Scientist: Which surface does this minibinder cover on the putative N-acetyltransferase YafP?

The target sequence: MKFREYQSSDLKEICELFYETITIINKYDYNDEQIRVWSNRRNVLLKQDNFFNSLYTIVAIENNKIVGYGNIDKNGYLDHLYVHKNYQRRHIATLLCDKLENYNKEIKELTVHSSITAKPFFEKRGYKVVKEQTVELDGVNINNYLMKKVIL

The starting binder: MRIEDLDLTGYRSLEEFKRLMLERIRRVARENRASLFIYQRGDNYYVVFEKGDRVWVFIIDENGQLIKQFSADIAESSDVPLQPVF

Predicted structure:
Amino acid sequence: MKFREYQSSDLKEICELFYETITIINKYDYNDEQIRVWSNRRNVLLKQDNFFNSLYTIVAIENNKIVGYGNIDKNGYLDHLYVHKNYQRRHIATLLCDKLENYNKEIKELTVHSSITAKPFFEKRGYKVVKEQTVELDGVNINNYLMKKVIL
Amino acid sequence: MRIEDLDLTGYRSLEEFKRLMLERIRRVARENRASLFIYQRGDNYYVVFEKGDRVWVFIIDENGQLIKQFSADIAESSDVPLQPVF
């Protein structure tokens, strides 16, 4: 298992990972319409190389395949965290978060908008729910949790 | 009304902004045949219109104040946030 920073050549593969994770893993916590509008954002993400490069974006690699990725912005907001369906029990999300959380030592507070699926993972990492909220994607409401962790 | 002509300024709170403007925002999206995404990212509230490769982004703070507005080609901007899903 290797970890490295995102490269523009990774874009297509991480967008497929995004799509597959949502349609296979997140479907157990969200309805079909929510999964559809969420997973279809793959089409926009395929155009967002510059945005991925503007964040600290890292990928996890096994056997020359990207099996997970995550990113964090300069303010301590964890934006994406996705792990391949076949690698869910290999601690990849933990290792990604360890690297992302330690990216910038000046960050005093970490923030994430966690899915229902990911909420227990972030709770185990010491994040606390601040509020439940709703995102509107093309008229479809998708709930998530604003969660925060203070770094001393 | 054109998306760029939408004025989202002058509110005293995020609650007032939501109460007065969300239905109009949705109507403007329909009139322009644009996709509409409304979400919170960090402490800020994002209203994003999307049509083709173009986006119009309005960022409103927790006090209901418009703090940034821009439009861009998705591929050319590093300031367009990733979609708000997890």

Colleague: The binder's first strand pairs with the target around Glu136 and Asp138. Its loops lie against a helical face bearing Lys47, Gln48 and Asn50, and its tail reaches toward the target's Trp38, His80 and Ser115. All structures and binding effects here are computed predictions, not measurements.

Scientist: Is the effect of F37H+R41V+F86S on affinity positive, negative, or null?

Colleague: Strongly negative, by prediction. In the parent sequence, binder Phe37 rests on target Arg41 and Leu137, the binder's own Arg41 forms salt bridges with target Asp73 and Asp79, and binder Phe86 hydrogen-bonds through its backbone to target Ser115. The mutant cannot be placed reliably, so contacts cannot assign the blame.

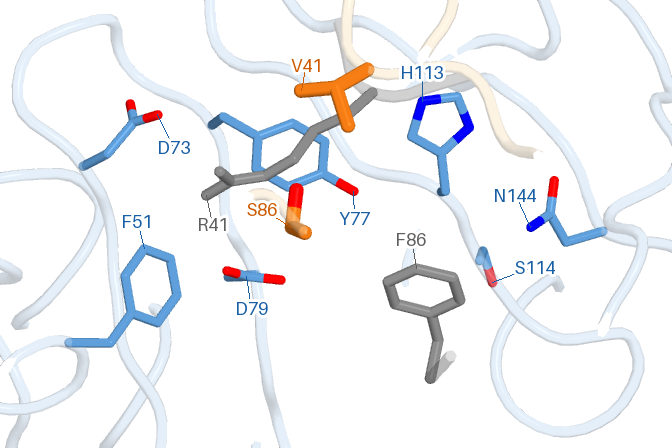
F86S and R41V overlaid on the parent's pose, with old side chains gray, new ones orange, and target residues including Asp73, Asp79 and His113 blue. Dashes in these pictures mark polar contacts in a single prediction; some don't hold up in repeat predictions, and the text doesn't count them.

Scientist: What does F86I do to binding?

Colleague: Predicted binding holds steady. Binder Ile86 gains packing against target Asp79, Leu81 and Val112, while binder Leu82 loses target Leu45, Phe52 and His80. These changes may cancel, and the parent sequence stays.

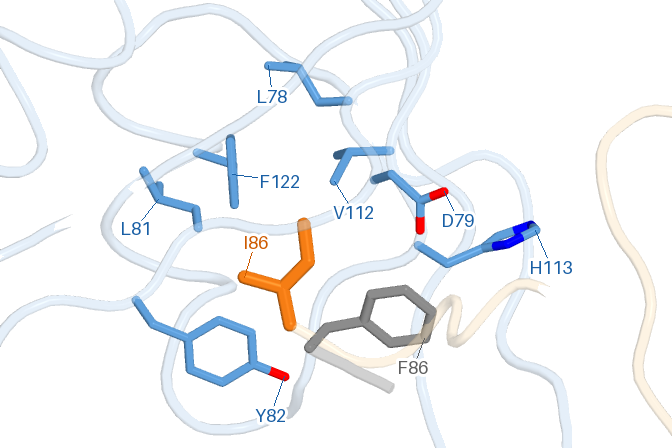
F86I near target Asp79, Leu81 and Val112.

Scientist: Is the binder improved by F37Y+I74N+L82M?

Colleague: It appears not; modelled binding worsens. Binder Tyr37 adds a hydrogen bond to target Arg41, and binder Asn74 trades packing for hydrogen bonds to target Gln48. Binder Met82 loses most of leucine's neighbors, including target Phe51 and Phe52. The new polar contacts may not repay the lost packing.

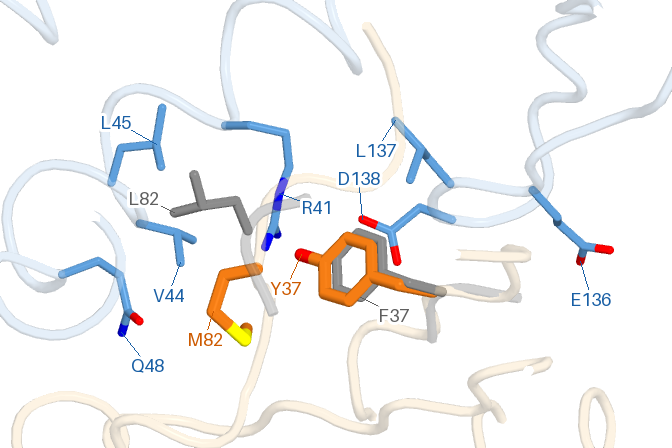
L82M and F37Y near target Arg41, Val44, Gln48 and Leu137.

Scientist: Does the R41G design bind more tightly than the parent sequence?

Colleague: No, about as tightly, in the prediction. Glycine gives up the salt bridges to target Asp73 and Asp79 and the packing on Tyr77. Those contacts look valuable, yet seem dispensable here.

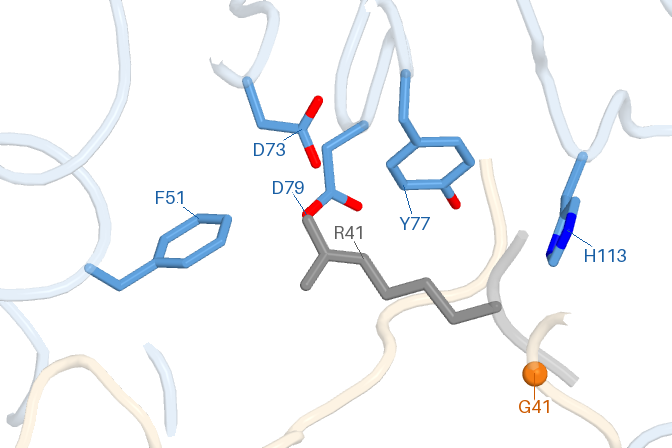
R41G near target Asp73, Tyr77 and Asp79.

Scientist: Would F37S+I38Q+Q83R be worthwhile?

Colleague: Probably not; binding is predicted to fall. Binder Ser37 only grazes target Leu137, binder Gln38 keeps its backbone bond to target Glu136 but loses the packing, and binder Arg83 lacks glutamine's contact with target Arg41. Polar side chains may cover this strand poorly, though the mutations are not separated.

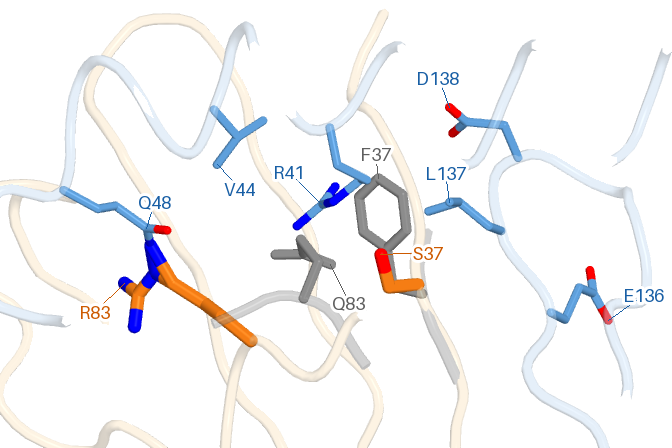
Q83R and F37S near target Arg41, Gln48 and Leu137.

Scientist: If the F37L design were built, would it beat the parent sequence?

Colleague: Most likely, yes; predicted binding improves. Binder Leu37 keeps the contact with target Leu137 and drops the one with target Arg41. Elsewhere, binder Gln40 switches its backbone bond from target His113 to Gln133, and binder Gly52 gains one to target Lys47. A smaller hydrophobic side chain may let the strand settle better. F37L joins the parent sequence.

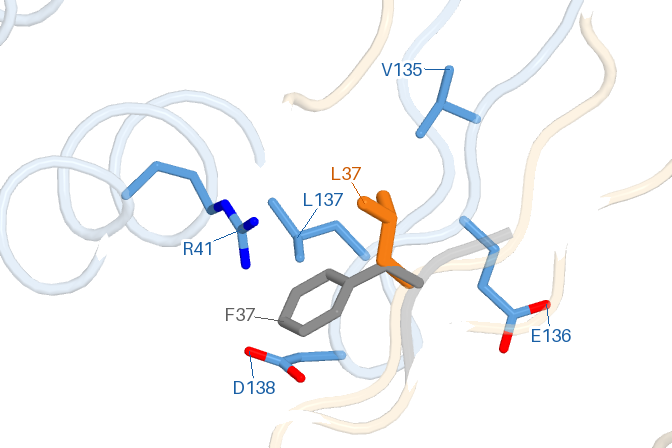
F37L near target Arg41 and Leu137.

Scientist: Is the effect of V85F+F86I positive, negative, or null?

Colleague: Positive, as computed. Binder Val85 makes only glancing contact, whereas Phe85 nestles among target Trp38, His113, Val135, Ile142 and Asn144. Binder Phe86 leans on target Trp38, but Ile86 sits among His80, Leu81, Tyr82, Val112 and Phe122, pairing its backbone with target His113 and Ser115. Since F86I alone is neutral in the starting binder, the gain plausibly needs the ring at 85. Both mutations carry forward.

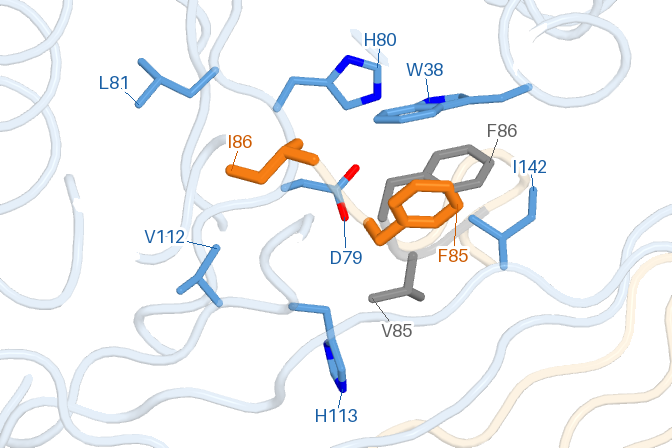
V85F and F86I, with the old binder overlaid on the new pose, near target Trp38, Leu81, His113 and Ile142.

Scientist: What does I38A+Q83M+F85L do to binding?

Colleague: It greatly weakens predicted binding. Binder Ala38 stops packing against target Glu136, binder Met83 leaves target Phe18 for Trp38, Arg41 and Val135, and binder Leu85 misses target His113 and Val135. The smaller side chains at 38 and 85 may leave gaps, but no single cause is isolated.

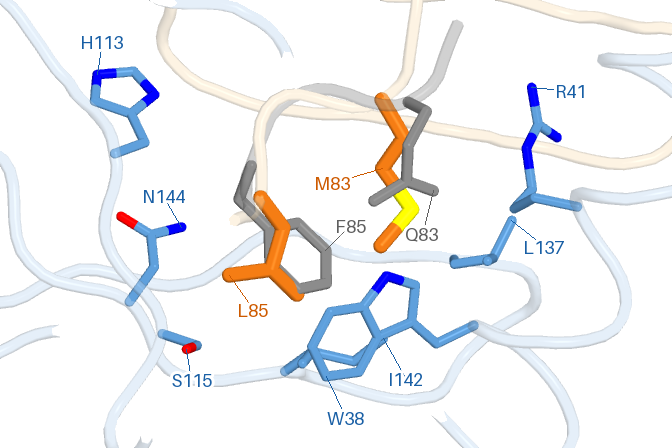
F85L and Q83M near target Trp38, Arg41, His113 and Ile142.

Scientist: Does Q40S+Q83N improve the binder?

Colleague: Apparently not; the prediction hardly moves. Binder Ser40 loses the backbone bond to target Gln133. Binder Asn83 stays against target Phe18 and His80 and adds hydrogen bonds to Trp38 and Tyr82. It may be an even trade, and neither mutation is kept.

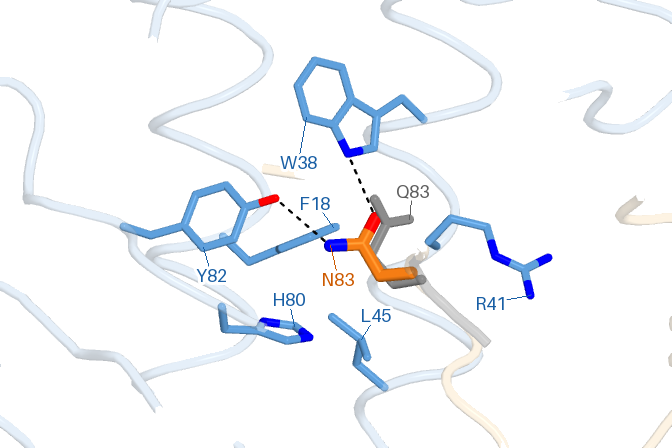
Q83N near target Phe18, Trp38, His80 and Tyr82.

Scientist: Does R26E+L36Y+Y39E bind more tightly than the parent sequence?

Colleague: No, it is expected to bind less tightly. Arg26, on the binder's first helix, forms a salt bridge with target Glu136, and glutamate puts like charges together instead. Binder Tyr36 adds contacts with target Glu136, Asp138 and Gly139, and binder Glu39 still lies against target Val135. Repulsion may outweigh the additions.

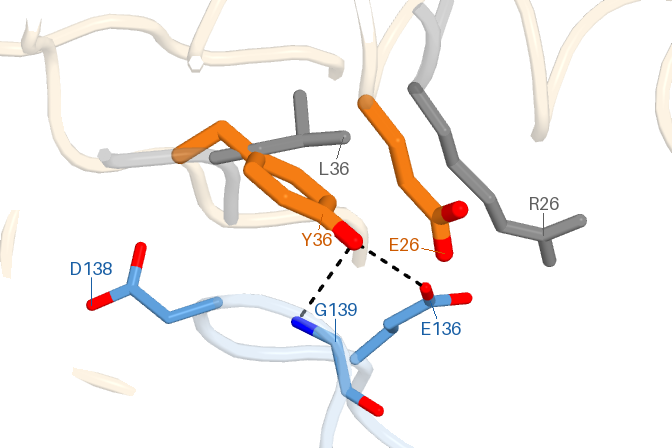
L36Y and R26E near target Glu136, Asp138 and Gly139.

Scientist: How about D53W+I74L+F85V? Is it worth making?

Colleague: Probably not; a drop in binding is predicted. Binder Trp53 replaces a salt bridge to target Lys47 with packing, while binder Leu74 keeps touching that lysine and adds target Gln48. Of the ring's packing partners, binder Val85 retains only target Trp38. The lost charge pair and the emptier pocket could both contribute.

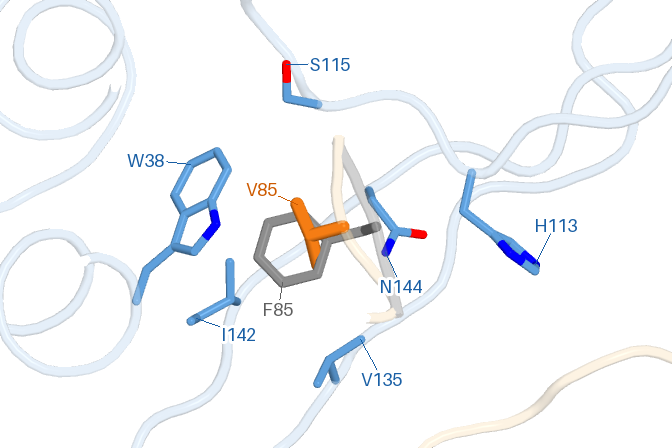
F85V near target Trp38, His113, Val135 and Ile142.

Scientist: Assuming I86V were built, would it outdo the parent sequence?

Colleague: Probably not; they are predicted to be even. Binder Val86, one carbon smaller, loses target Val112 but preserves the other packing and the backbone bonds to target His113 and Ser115. Either branched side chain seems to fit, and isoleucine stays.

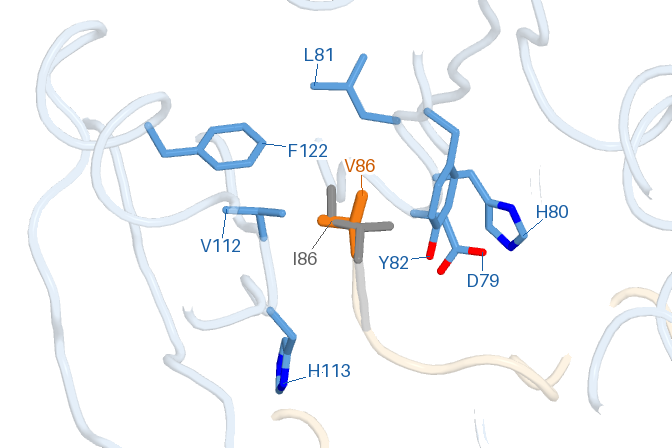
I86V near target Leu81, Tyr82, Val112 and Phe122.

Scientist: Is R26L+L36I+A75L positive, negative, or null for affinity?

Colleague: Negative, in the prediction. Binder Ile36 and Leu75 preserve their backbone bonds to target Asp138 and Asn50, respectively. Binder Leu26 touches target Glu136 but cannot pair with its charge, making the missing salt bridge the likeliest explanation.

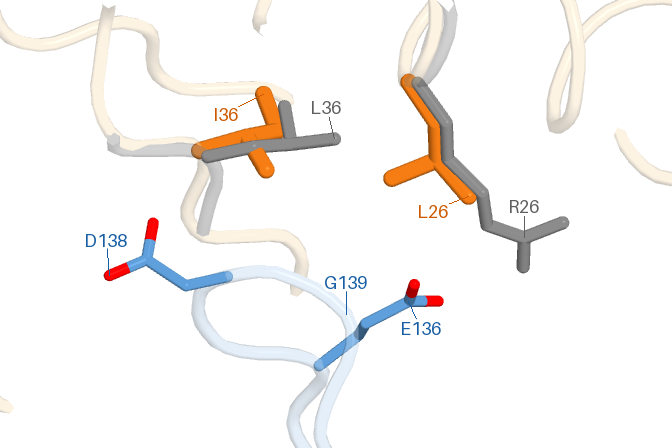
L36I and R26L near target Glu136 and Asp138.

Scientist: What happens to binding with I38L?

Colleague: Nothing notable is predicted. Binder Leu38 makes the same backbone bond and packing with target Glu136 as isoleucine, so the two isomers seem interchangeable. The parent sequence is unchanged.

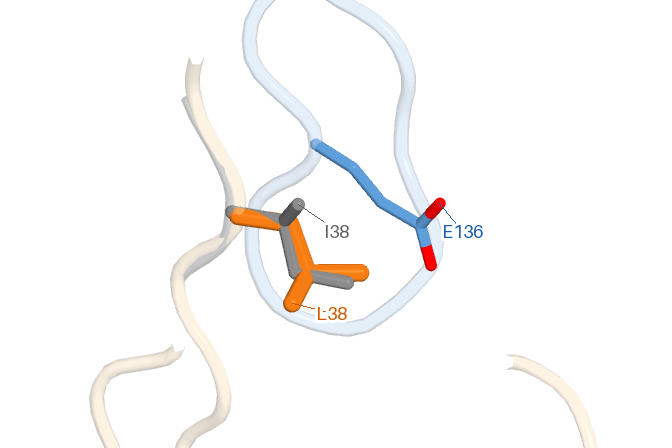
I38L beside target Glu136.

Scientist: Is the binder any better with E76S?

Colleague: It appears not; computed binding stays level. Glu76, in a binder loop, only brushes target Asn50, and serine makes no lasting contact, so there is probably little to lose.

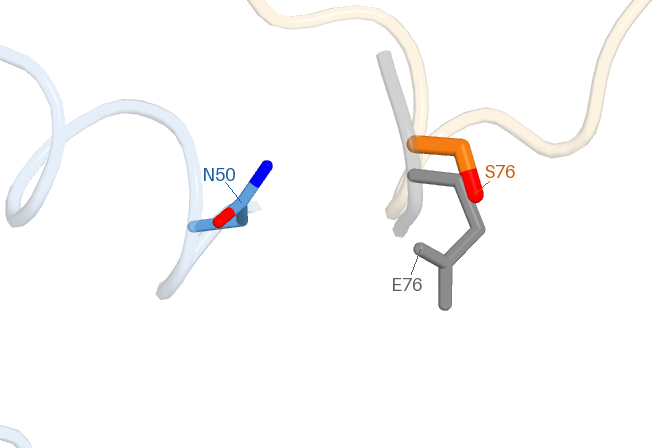
E76S near target Asn50.

Scientist: Does R26S+L36K hold the target more tightly than the parent sequence does?

Colleague: No, less tightly, as modelled. Binder Ser26 no longer reaches target Glu136. Binder Lys36 forms its own salt bridge to that glutamate and keeps the backbone bonds to target Asp138, yet a charge supplied from there apparently does not replace the arginine.

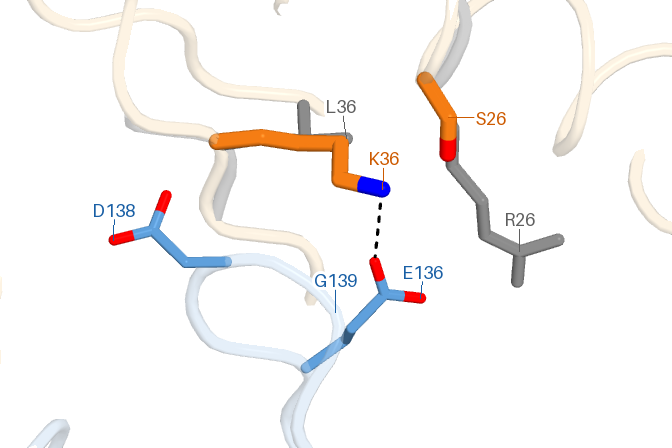
L36K and R26S near target Glu136 and Asp138.

Scientist: Is I38L+S77V+S78T worth making?

Colleague: Probably, yes. A gain in binding is predicted. Both binder serines merely skim the target, whereas Val77 makes a backbone bond to target Gln48, and Thr78, with its extra methyl group, rests against target Asn50, Phe51 and Ser54. Binder Leu38 keeps the same contacts and is neutral alone, so the gain probably comes from one or both loop mutations. All three are kept.

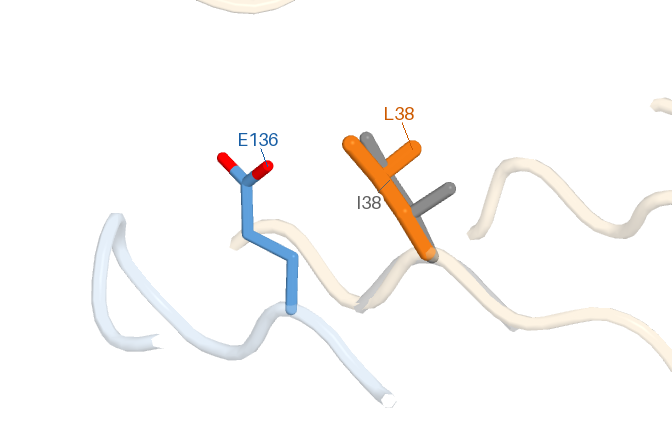
I38L next to target Glu136.

Scientist: Which design comes out best overall?

Colleague: The one carrying F37L+I38L+S77V+S78T+V85F+F86I. It is predicted to bind far better than the starting binder, with a confidently modelled interface.

Its sequence: MRIEDLDLTGYRSLEEFKRLMLERIRRVARENRASLLLYQRGDNYYVVFEKGDRVWVFIIDENGQLIKQFSADIAEVTDVPLQPFI

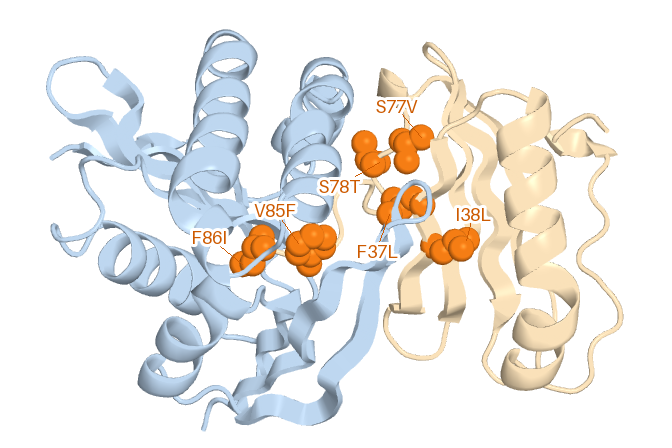
The final complex, with the target pale blue, the binder pale orange, and side chains that differ from the start as orange spheres.

Scientist: So what does this target want from a binder?

Colleague: The predictions favor a strand whose backbone at binder positions 36 and 38 pairs with target Asp138 and Glu136, with leucine at 37 against target Leu137 and leucine or isoleucine at 38. They also favor binder Arg26 opposite target Glu136: every design replacing it fares worse, although each carries other mutations too.

In the binder's tail, they favor phenylalanine at 85, between target Trp38 and His113, together with isoleucine or valine at 86, beside target Leu81 and Phe122. An amide side chain at 83 appears to suit target Phe18 and His80. Along the helical face, the best design uses binder Val77 and Thr78, hydrophobic Ile74 and Leu82, and Asp53 paired with target Lys47.

The predictions argue against an acid facing target Glu136, a smaller side chain at binder position 85, and polar replacements at 37, 38 or 74, though these warnings all rest on combined mutations. Binder Arg41 and Glu76 seem free to change, so even a salt bridge need not add to predicted binding.